The target was a gamma-glutamylcyclotransferase family protein from Rubritalea, or possibly one domain of it. Its site was a mostly helical surface bordered by loops, mixing aromatic, aliphatic and acidic side chains.

Target sequence: MFEVFVYGSLRQGASNSFRMAGAELLGPGVVSGRLYRVDWYPGIKLSNDRDDASEVIGEVYRIGDSMMAALDEYEGGEYQKKSVQVRKCENCDQAIVWEYLPATEELELIESGDWMDAESP

Starting design, a 66-residue minibinder: QSNFVFPIDMTQADLDAKYEEMLAALGPGASEEEKQAVFFDYLARVGKVKNARLARREAERQQQQQ

Predicted complex (target, then binder):
């Protein structure tokens, strides 16, 4: 079993959240980083900078091996799995997140850190 | 299941509708395992759309550097 932090279209409150059937929702959480609009889907840049207080809003799920493999394929080569601290989640303090690897200088910053505020164009 | 390839320009609403079509094709008595298989198939198809759109953006970016 794996704990994963999802911050985009797979969240319970997003248009695709119902599709995570079979995954166990552990609760909401936040991760230190900045959220960008990549396309109809977002990407996070993780932050370890103490001077950067930006947070990304998401949800933590517990999933099995087959779902992990499917999500890994879905995220593709633009993303890389990273282990991160999760805050404000009652049932989990660490999870795996898919971090967006390409440059974000030309992408729209989602100031709130919450994809639910940004949804597709 | 089908050979249908999702168009590169599908919106999120189009993707949602396609997913519902794939689930409906199973019929009312579908097991949870069958529904999960549809979800995995859907994810694979959406991943291909993401990769195709990425390739288009990269080509456009390279052209703009001229």
């Amino acid at each position: 079993m794996f704990e994963v932090f999802v911050y985009g279209s797979l969240r319970q409150g997003a248009s695709n959240s119902f599709r995570m059937a079979g995954a166990e929702l552990l609760g909401p959480g936040v991760v230190s980083g900045r959220l960008y609009r990549v396309d109809w889907y977002p990407g996070i840049k993780l932050s370890n900078d103490r001077d950067d207080a930006s947070e990304v809003i998401g949800e933590v799920y517990r999933i099995g091996d087959s779902m992990m493999a499917a999500l890994d394929e879905y995220e593709g080569g633009e993303y890389q799995k990273k282990s991160v601290q999760v805050r404000k989640c009652e049932n989990c303090d660490q999870a795996i997140v898919w971090e967006y690897l390409p440059a974000t200088e030309e992408l729209e910053l989602i100031e709130s850190g919450d994809w639910m505020d940004a949804e597709s164009p | 299941q089908s050979n249908f390839v999702f168009p590169i320009d599908m919106t999120q609403a189009d993707l949602d509708a396609k997913y519902e079509e794939m689930l409906a094709a199973l019929g009312p008595g579908a097991s949870e395992e069958e529904k999960q298989a549809v979800f995995f198939d859907y994810l694979a198809r959406v991943g291909k759309v993401k990769n195709a759109r990425l390739a288009r953006r990269e080509a456009e970016r390279q052209q703009q550097q001229q």

All structures and binding outcomes reported here came from computation, and none was measured.

The binder's second helix made most of the initial contacts. Its F39, F40 and L43 covered a largely nonpolar target patch around M67, A70 and Y74, while its K50, R53 and R57 met the target's acidic D39, E75 and E78. Each candidate was compared with its parent, the best design up to that point.

L15N, in the binder's first helix, was predicted to impair binding and was not kept. The leucine had rested against target W40. The candidate could not be placed reliably on the target, so the cause remained uncertain.

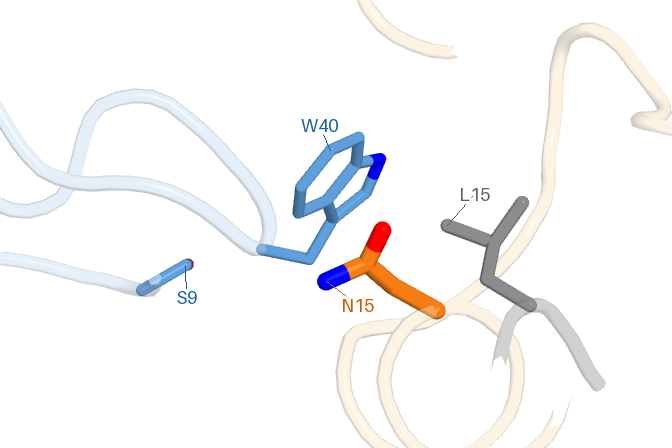
L15N beside target S9 and W40, with the old side chain in gray, the new one in orange and target residues in blue. Here and below, any dashes link polar atoms that lie close in one sampled model; the text goes by what most predictions agree on, which may be fewer bonds.

F40Q was predicted to be neutral, and the parent stood. The phenylalanine had covered target S66, M67 and A70. Glutamine still lay against M67 and A70 and hydrogen-bonded to S66, which may have compensated for the missing ring.

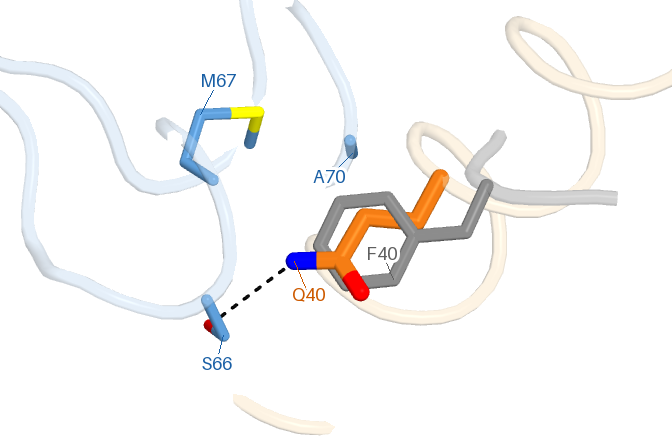
F40Q with target S66, M67 and A70.

K50R left predicted binding about the same and was not adopted. Like lysine, arginine lay against target W40, Y41 and Y74 and formed a salt bridge with E75. It lost the hydrogen bond to the Y74 backbone, apparently at little cost.

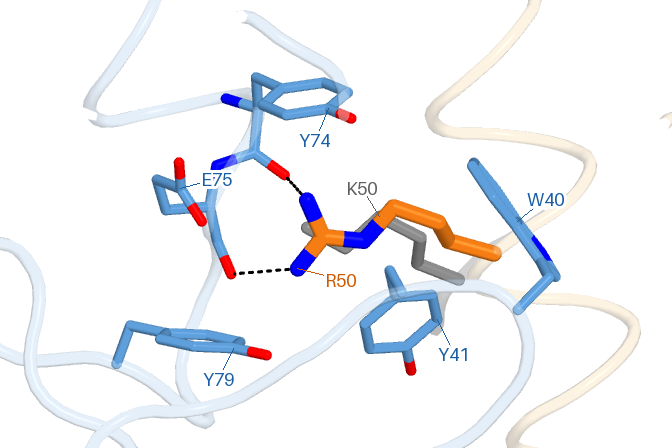
K50R among target W40, Y41, Y74, E75 and Y79.

K50Y was predicted to diminish binding sharply and was discarded. No dependable binding arrangement emerged. Tyrosine could not reproduce lysine's salt bridge to target E75, and its rigid ring may have fitted poorly where a flexible chain had passed between aromatic residues.

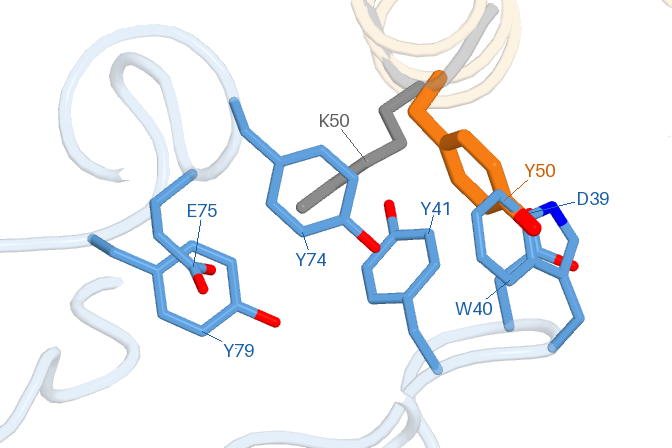
K50Y, overlaid on the parent's pose, with target D39, W40, Y41, Y74, E75 and Y79.

For K50F, the predicted effect was also strongly negative, and lysine stayed. The binder's position was again uncertain. Since both rings fared badly, the tyrosine hydroxyl was unlikely to have been the problem, leaving charge or shape as explanations.

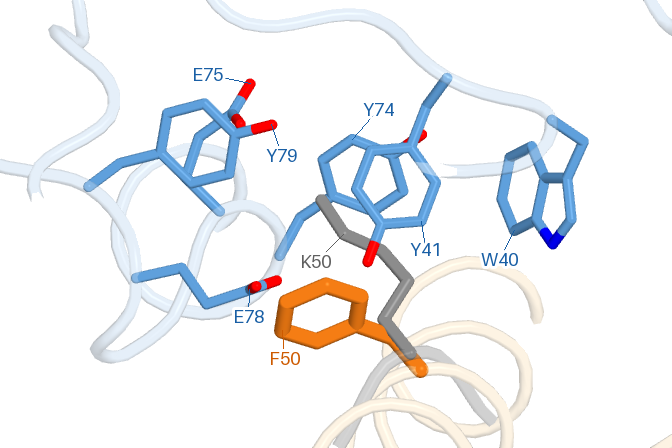
K50F, overlaid on the parent's pose, with target W40, Y41, Y74, E75, E78 and Y79.

L15D was predicted to be neutral and was not retained. Aspartate kept leucine's contact with target W40 and added a hydrogen bond to it. Binder M10 and Q12 also moved against W40, while binder V46 and K50 lost touch with it. Position 15 therefore did not seem to require a hydrophobic residue, although the contacts did not establish why asparagine had fared worse.

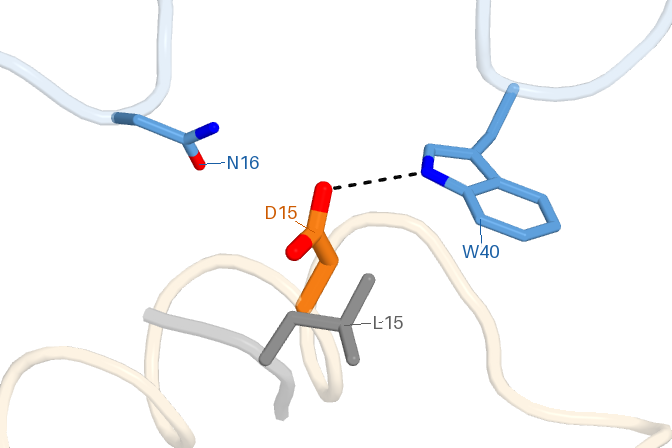
L15D near target N16 and W40.

L54F was predicted to boost binding, and this candidate became the parent. Leucine had touched only target E78, whereas phenylalanine also reached P102. Aromatic rings pack well against proline, a plausible source of the gain. Nearby, binder N51 acquired a hydrogen bond to the target's G77 backbone, and binder K50 packed against E75.

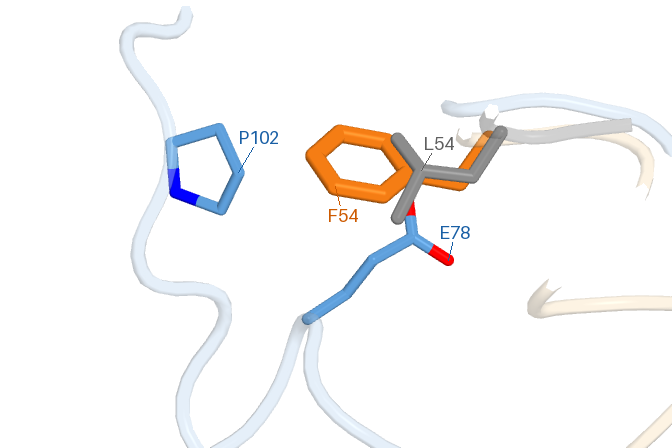
L54F with target E78 and P102.

L43I was predicted to be highly deleterious and was dropped. Isoleucine preserved leucine's contacts with target A70 and Y74 and added L10, but binder N51 lost its bond to target G77. Branching close to the backbone suits helices less well and may have shifted this one, though the contacts hardly explained so large an effect.

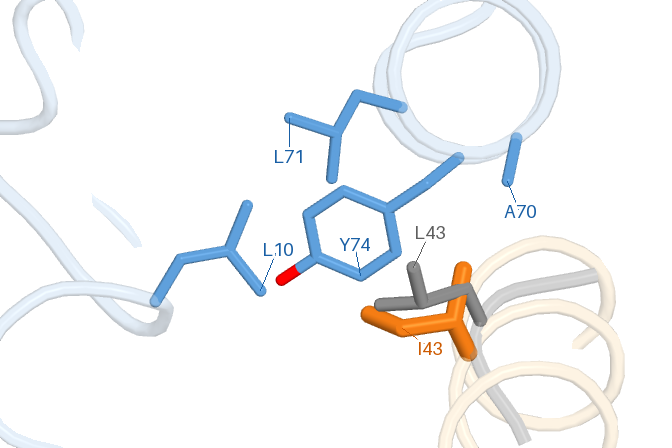
L43I among target L10, A70, L71 and Y74.

With K50L, the design was predicted to bind far more weakly, so the parent was unchanged. No reliable pose was found to replace the one in which lysine bonded to target Y74 and E75. Leucine, tyrosine and phenylalanine all lacked the positive charge that the tolerated arginine retained, suggesting that a long, basic side chain was needed here.

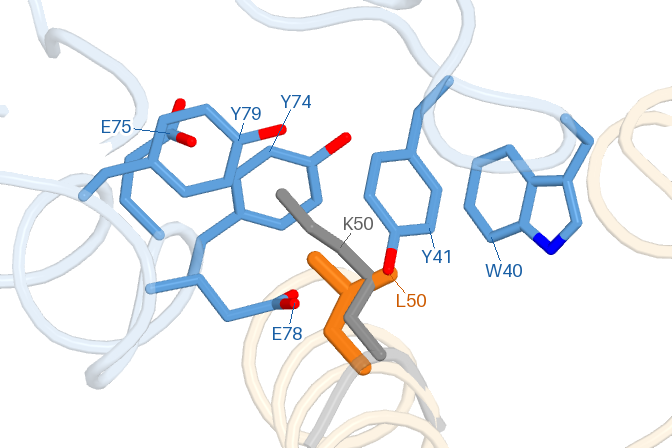
K50L with target W40, Y41, Y74, E75, E78 and Y79.

Together, F39G and R53M were predicted to impair binding severely, and neither was kept. Binder F39 had lain against target A21 and M67, whereas glycine made no lasting contact and could have loosened the helix. Methionine at 53 touched target D39 and Y41 but could not form arginine's salt bridge to D39, and binder R57 lost its own bridge to that residue. Either mutation could have been responsible.

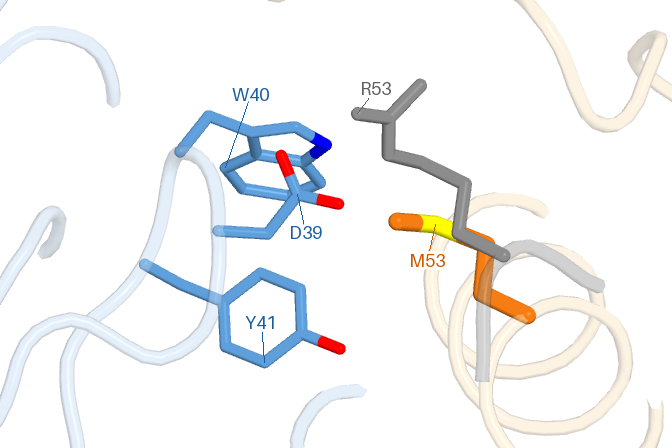
R53M with target D39, W40 and Y41.

L43M was predicted to improve binding and was carried forward with L54F. Methionine kept the contacts with target A70 and Y74 and extended to L71, while binder K50 gained a hydrogen bond to the target's E75 backbone. The unbranched, flexible chain probably followed this nonpolar surface more closely than leucine had.

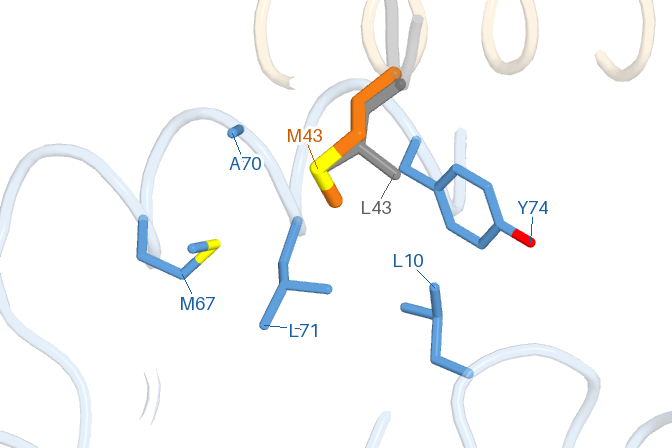
L43M among target L10, M67, A70, L71 and Y74.

The pair Y19F and Y42W was predicted to be beneficial, and both entered the parent. In that pair's parent, binder Y19 had hydrogen-bonded to target S17, and phenylalanine gave up the bond while staying in contact. Binder Y42 had made no persistent contact, but the larger tryptophan reached target Y74. Binder K35 also settled against target M20. Added nonpolar packing may have helped, but the mutations were not tested separately.

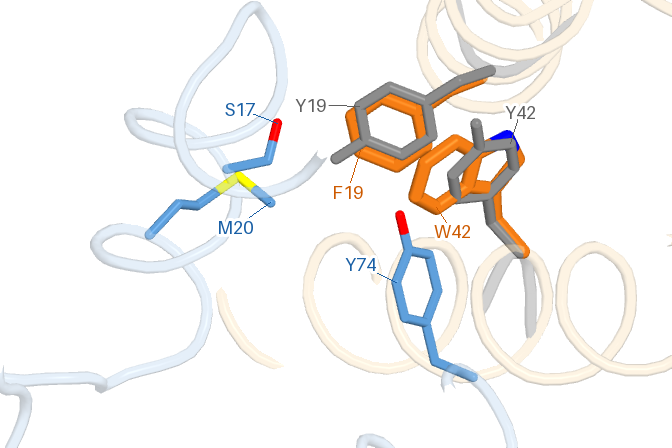
Y19F and Y42W with target S17, M20 and Y74.

F40Y made no appreciable difference to predicted binding, and phenylalanine remained. Tyrosine covered the same target residues, S66, M67 and A70. Along with the glutamine result, this suggested that the position could accommodate a polar group.

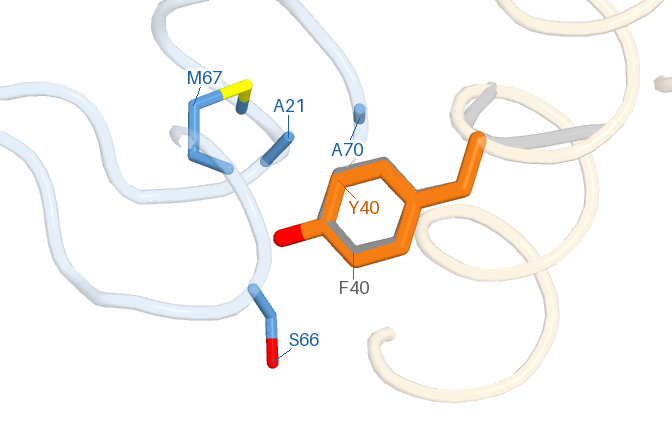
F40Y with target A21, S66, M67 and A70.

The predicted effect of G47N was strongly negative, and it was rejected. Glycine had only grazed target E73 and Y74, whereas asparagine pressed against both. Contacts shifted elsewhere, with binder W42 leaving target Y74 and binder K35 leaving target M20. Despite some new contacts from the first helix, the added side chain appeared to disturb a close approach that glycine allowed.

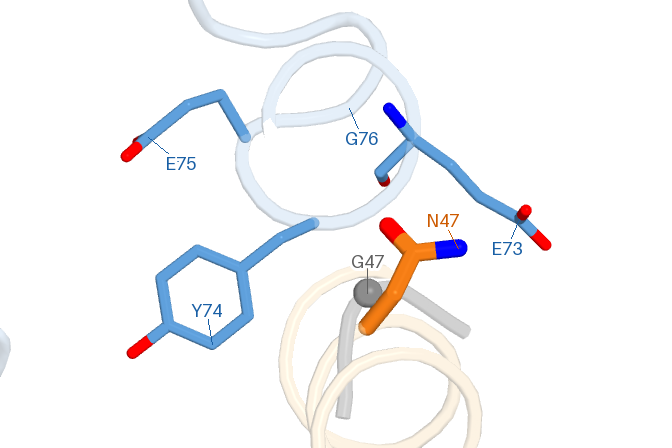
G47N beside target E73, Y74, E75 and G76.

K35I was predicted to be neutral and was not taken up. Isoleucine touched target M20 just as lysine had, suggesting that this contact needed only a stretch of hydrocarbon.

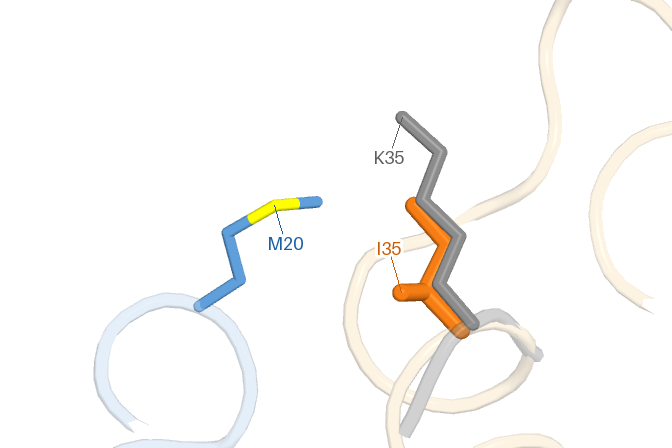
K35I with target M20.

Combining Q36I with M43F was predicted to diminish binding greatly, and the parent was retained. Binder Q36 had packed against target A21 and hydrogen-bonded to its backbone, while isoleucine only brushed that region. Phenylalanine at 43 added target L10 to methionine's contacts, but binder W42, A44 and N51 lost their contacts with target Y74, E73 and G77, respectively. The missing hydrogen bond, crowding by the ring, or both may have accounted for the result.

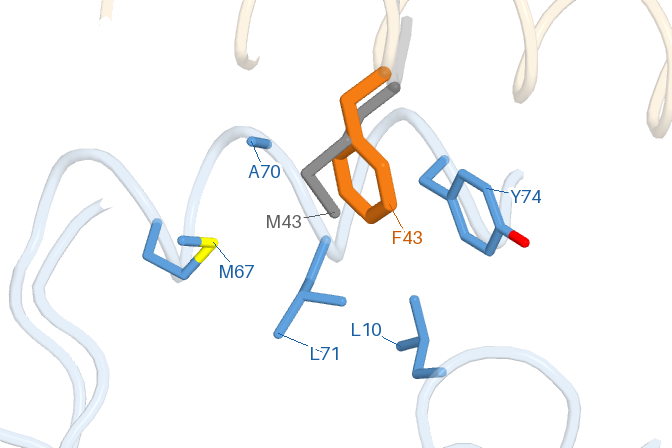
M43F among target L10, M67, A70, L71 and Y74.

A candidate carrying K35I and M43L was predicted to bind more weakly and was set aside. Residue 35 no longer held its contact with target M20, and leucine at 43 touched target A70 and Y74 without reaching L71. Because K35I alone had been neutral, the return to leucine was the likelier cause, consistent with the earlier gain from methionine.

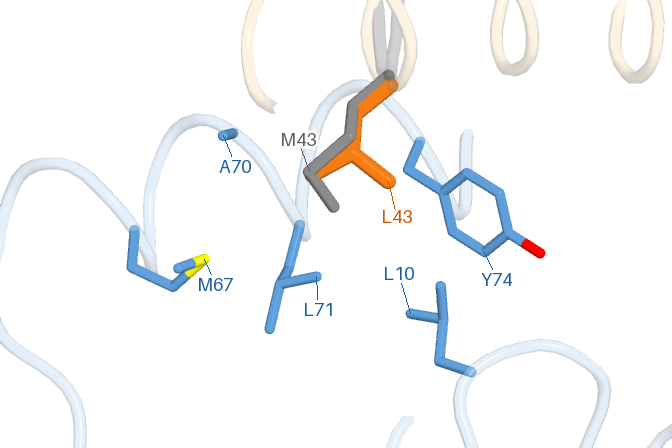
M43L among target L10, M67, A70, L71 and Y74.

The best design overall carried Y19F, Y42W, L43M and L54F. It had a confidently modelled interface and was predicted to bind far more tightly than the starting design.

Final sequence: QSNFVFPIDMTQADLDAKFEEMLAALGPGASEEEKQAVFFDWMARVGKVKNARFARREAERQQQQQ

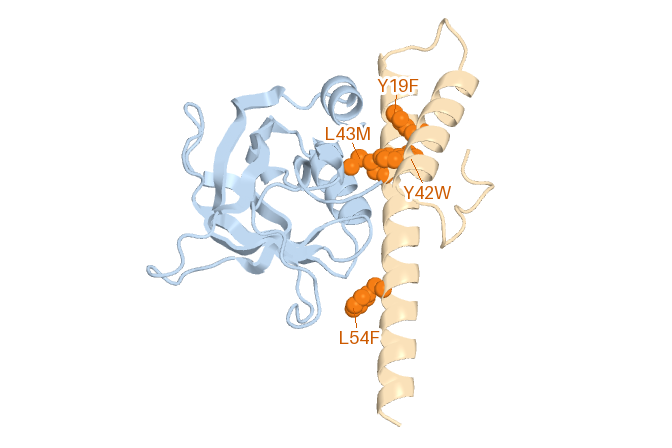
The final complex, with the target in pale blue, the binder in pale orange and side chains that differ from the start as orange spheres.

The predictions favored a binder helix that packed closely on the target's nonpolar patch and presented positive charges to its acidic residues. Binder position 50 called for lysine or arginine facing target E75, position 43 for methionine against target A70, L71 and Y74, and position 54 for phenylalanine against target E78 and P102. Glycine was preferred to asparagine at 47, where space seemed tight. Binder F19 and W42 were favored as a pair. Binder F39 against target M67, Q36 at the target's A21 backbone, and R53 and R57 at target D39 also supported the modelled interface, although their individual contributions were not isolated. Positions 35 and 40 tolerated the single substitutions tried, and 15 accepted leucine or aspartate. The predictions argued against uncharged bulky residues at 50, isoleucine at 43, asparagine at 15 or 47, and the combinations F39G with R53M and Q36I with M43F.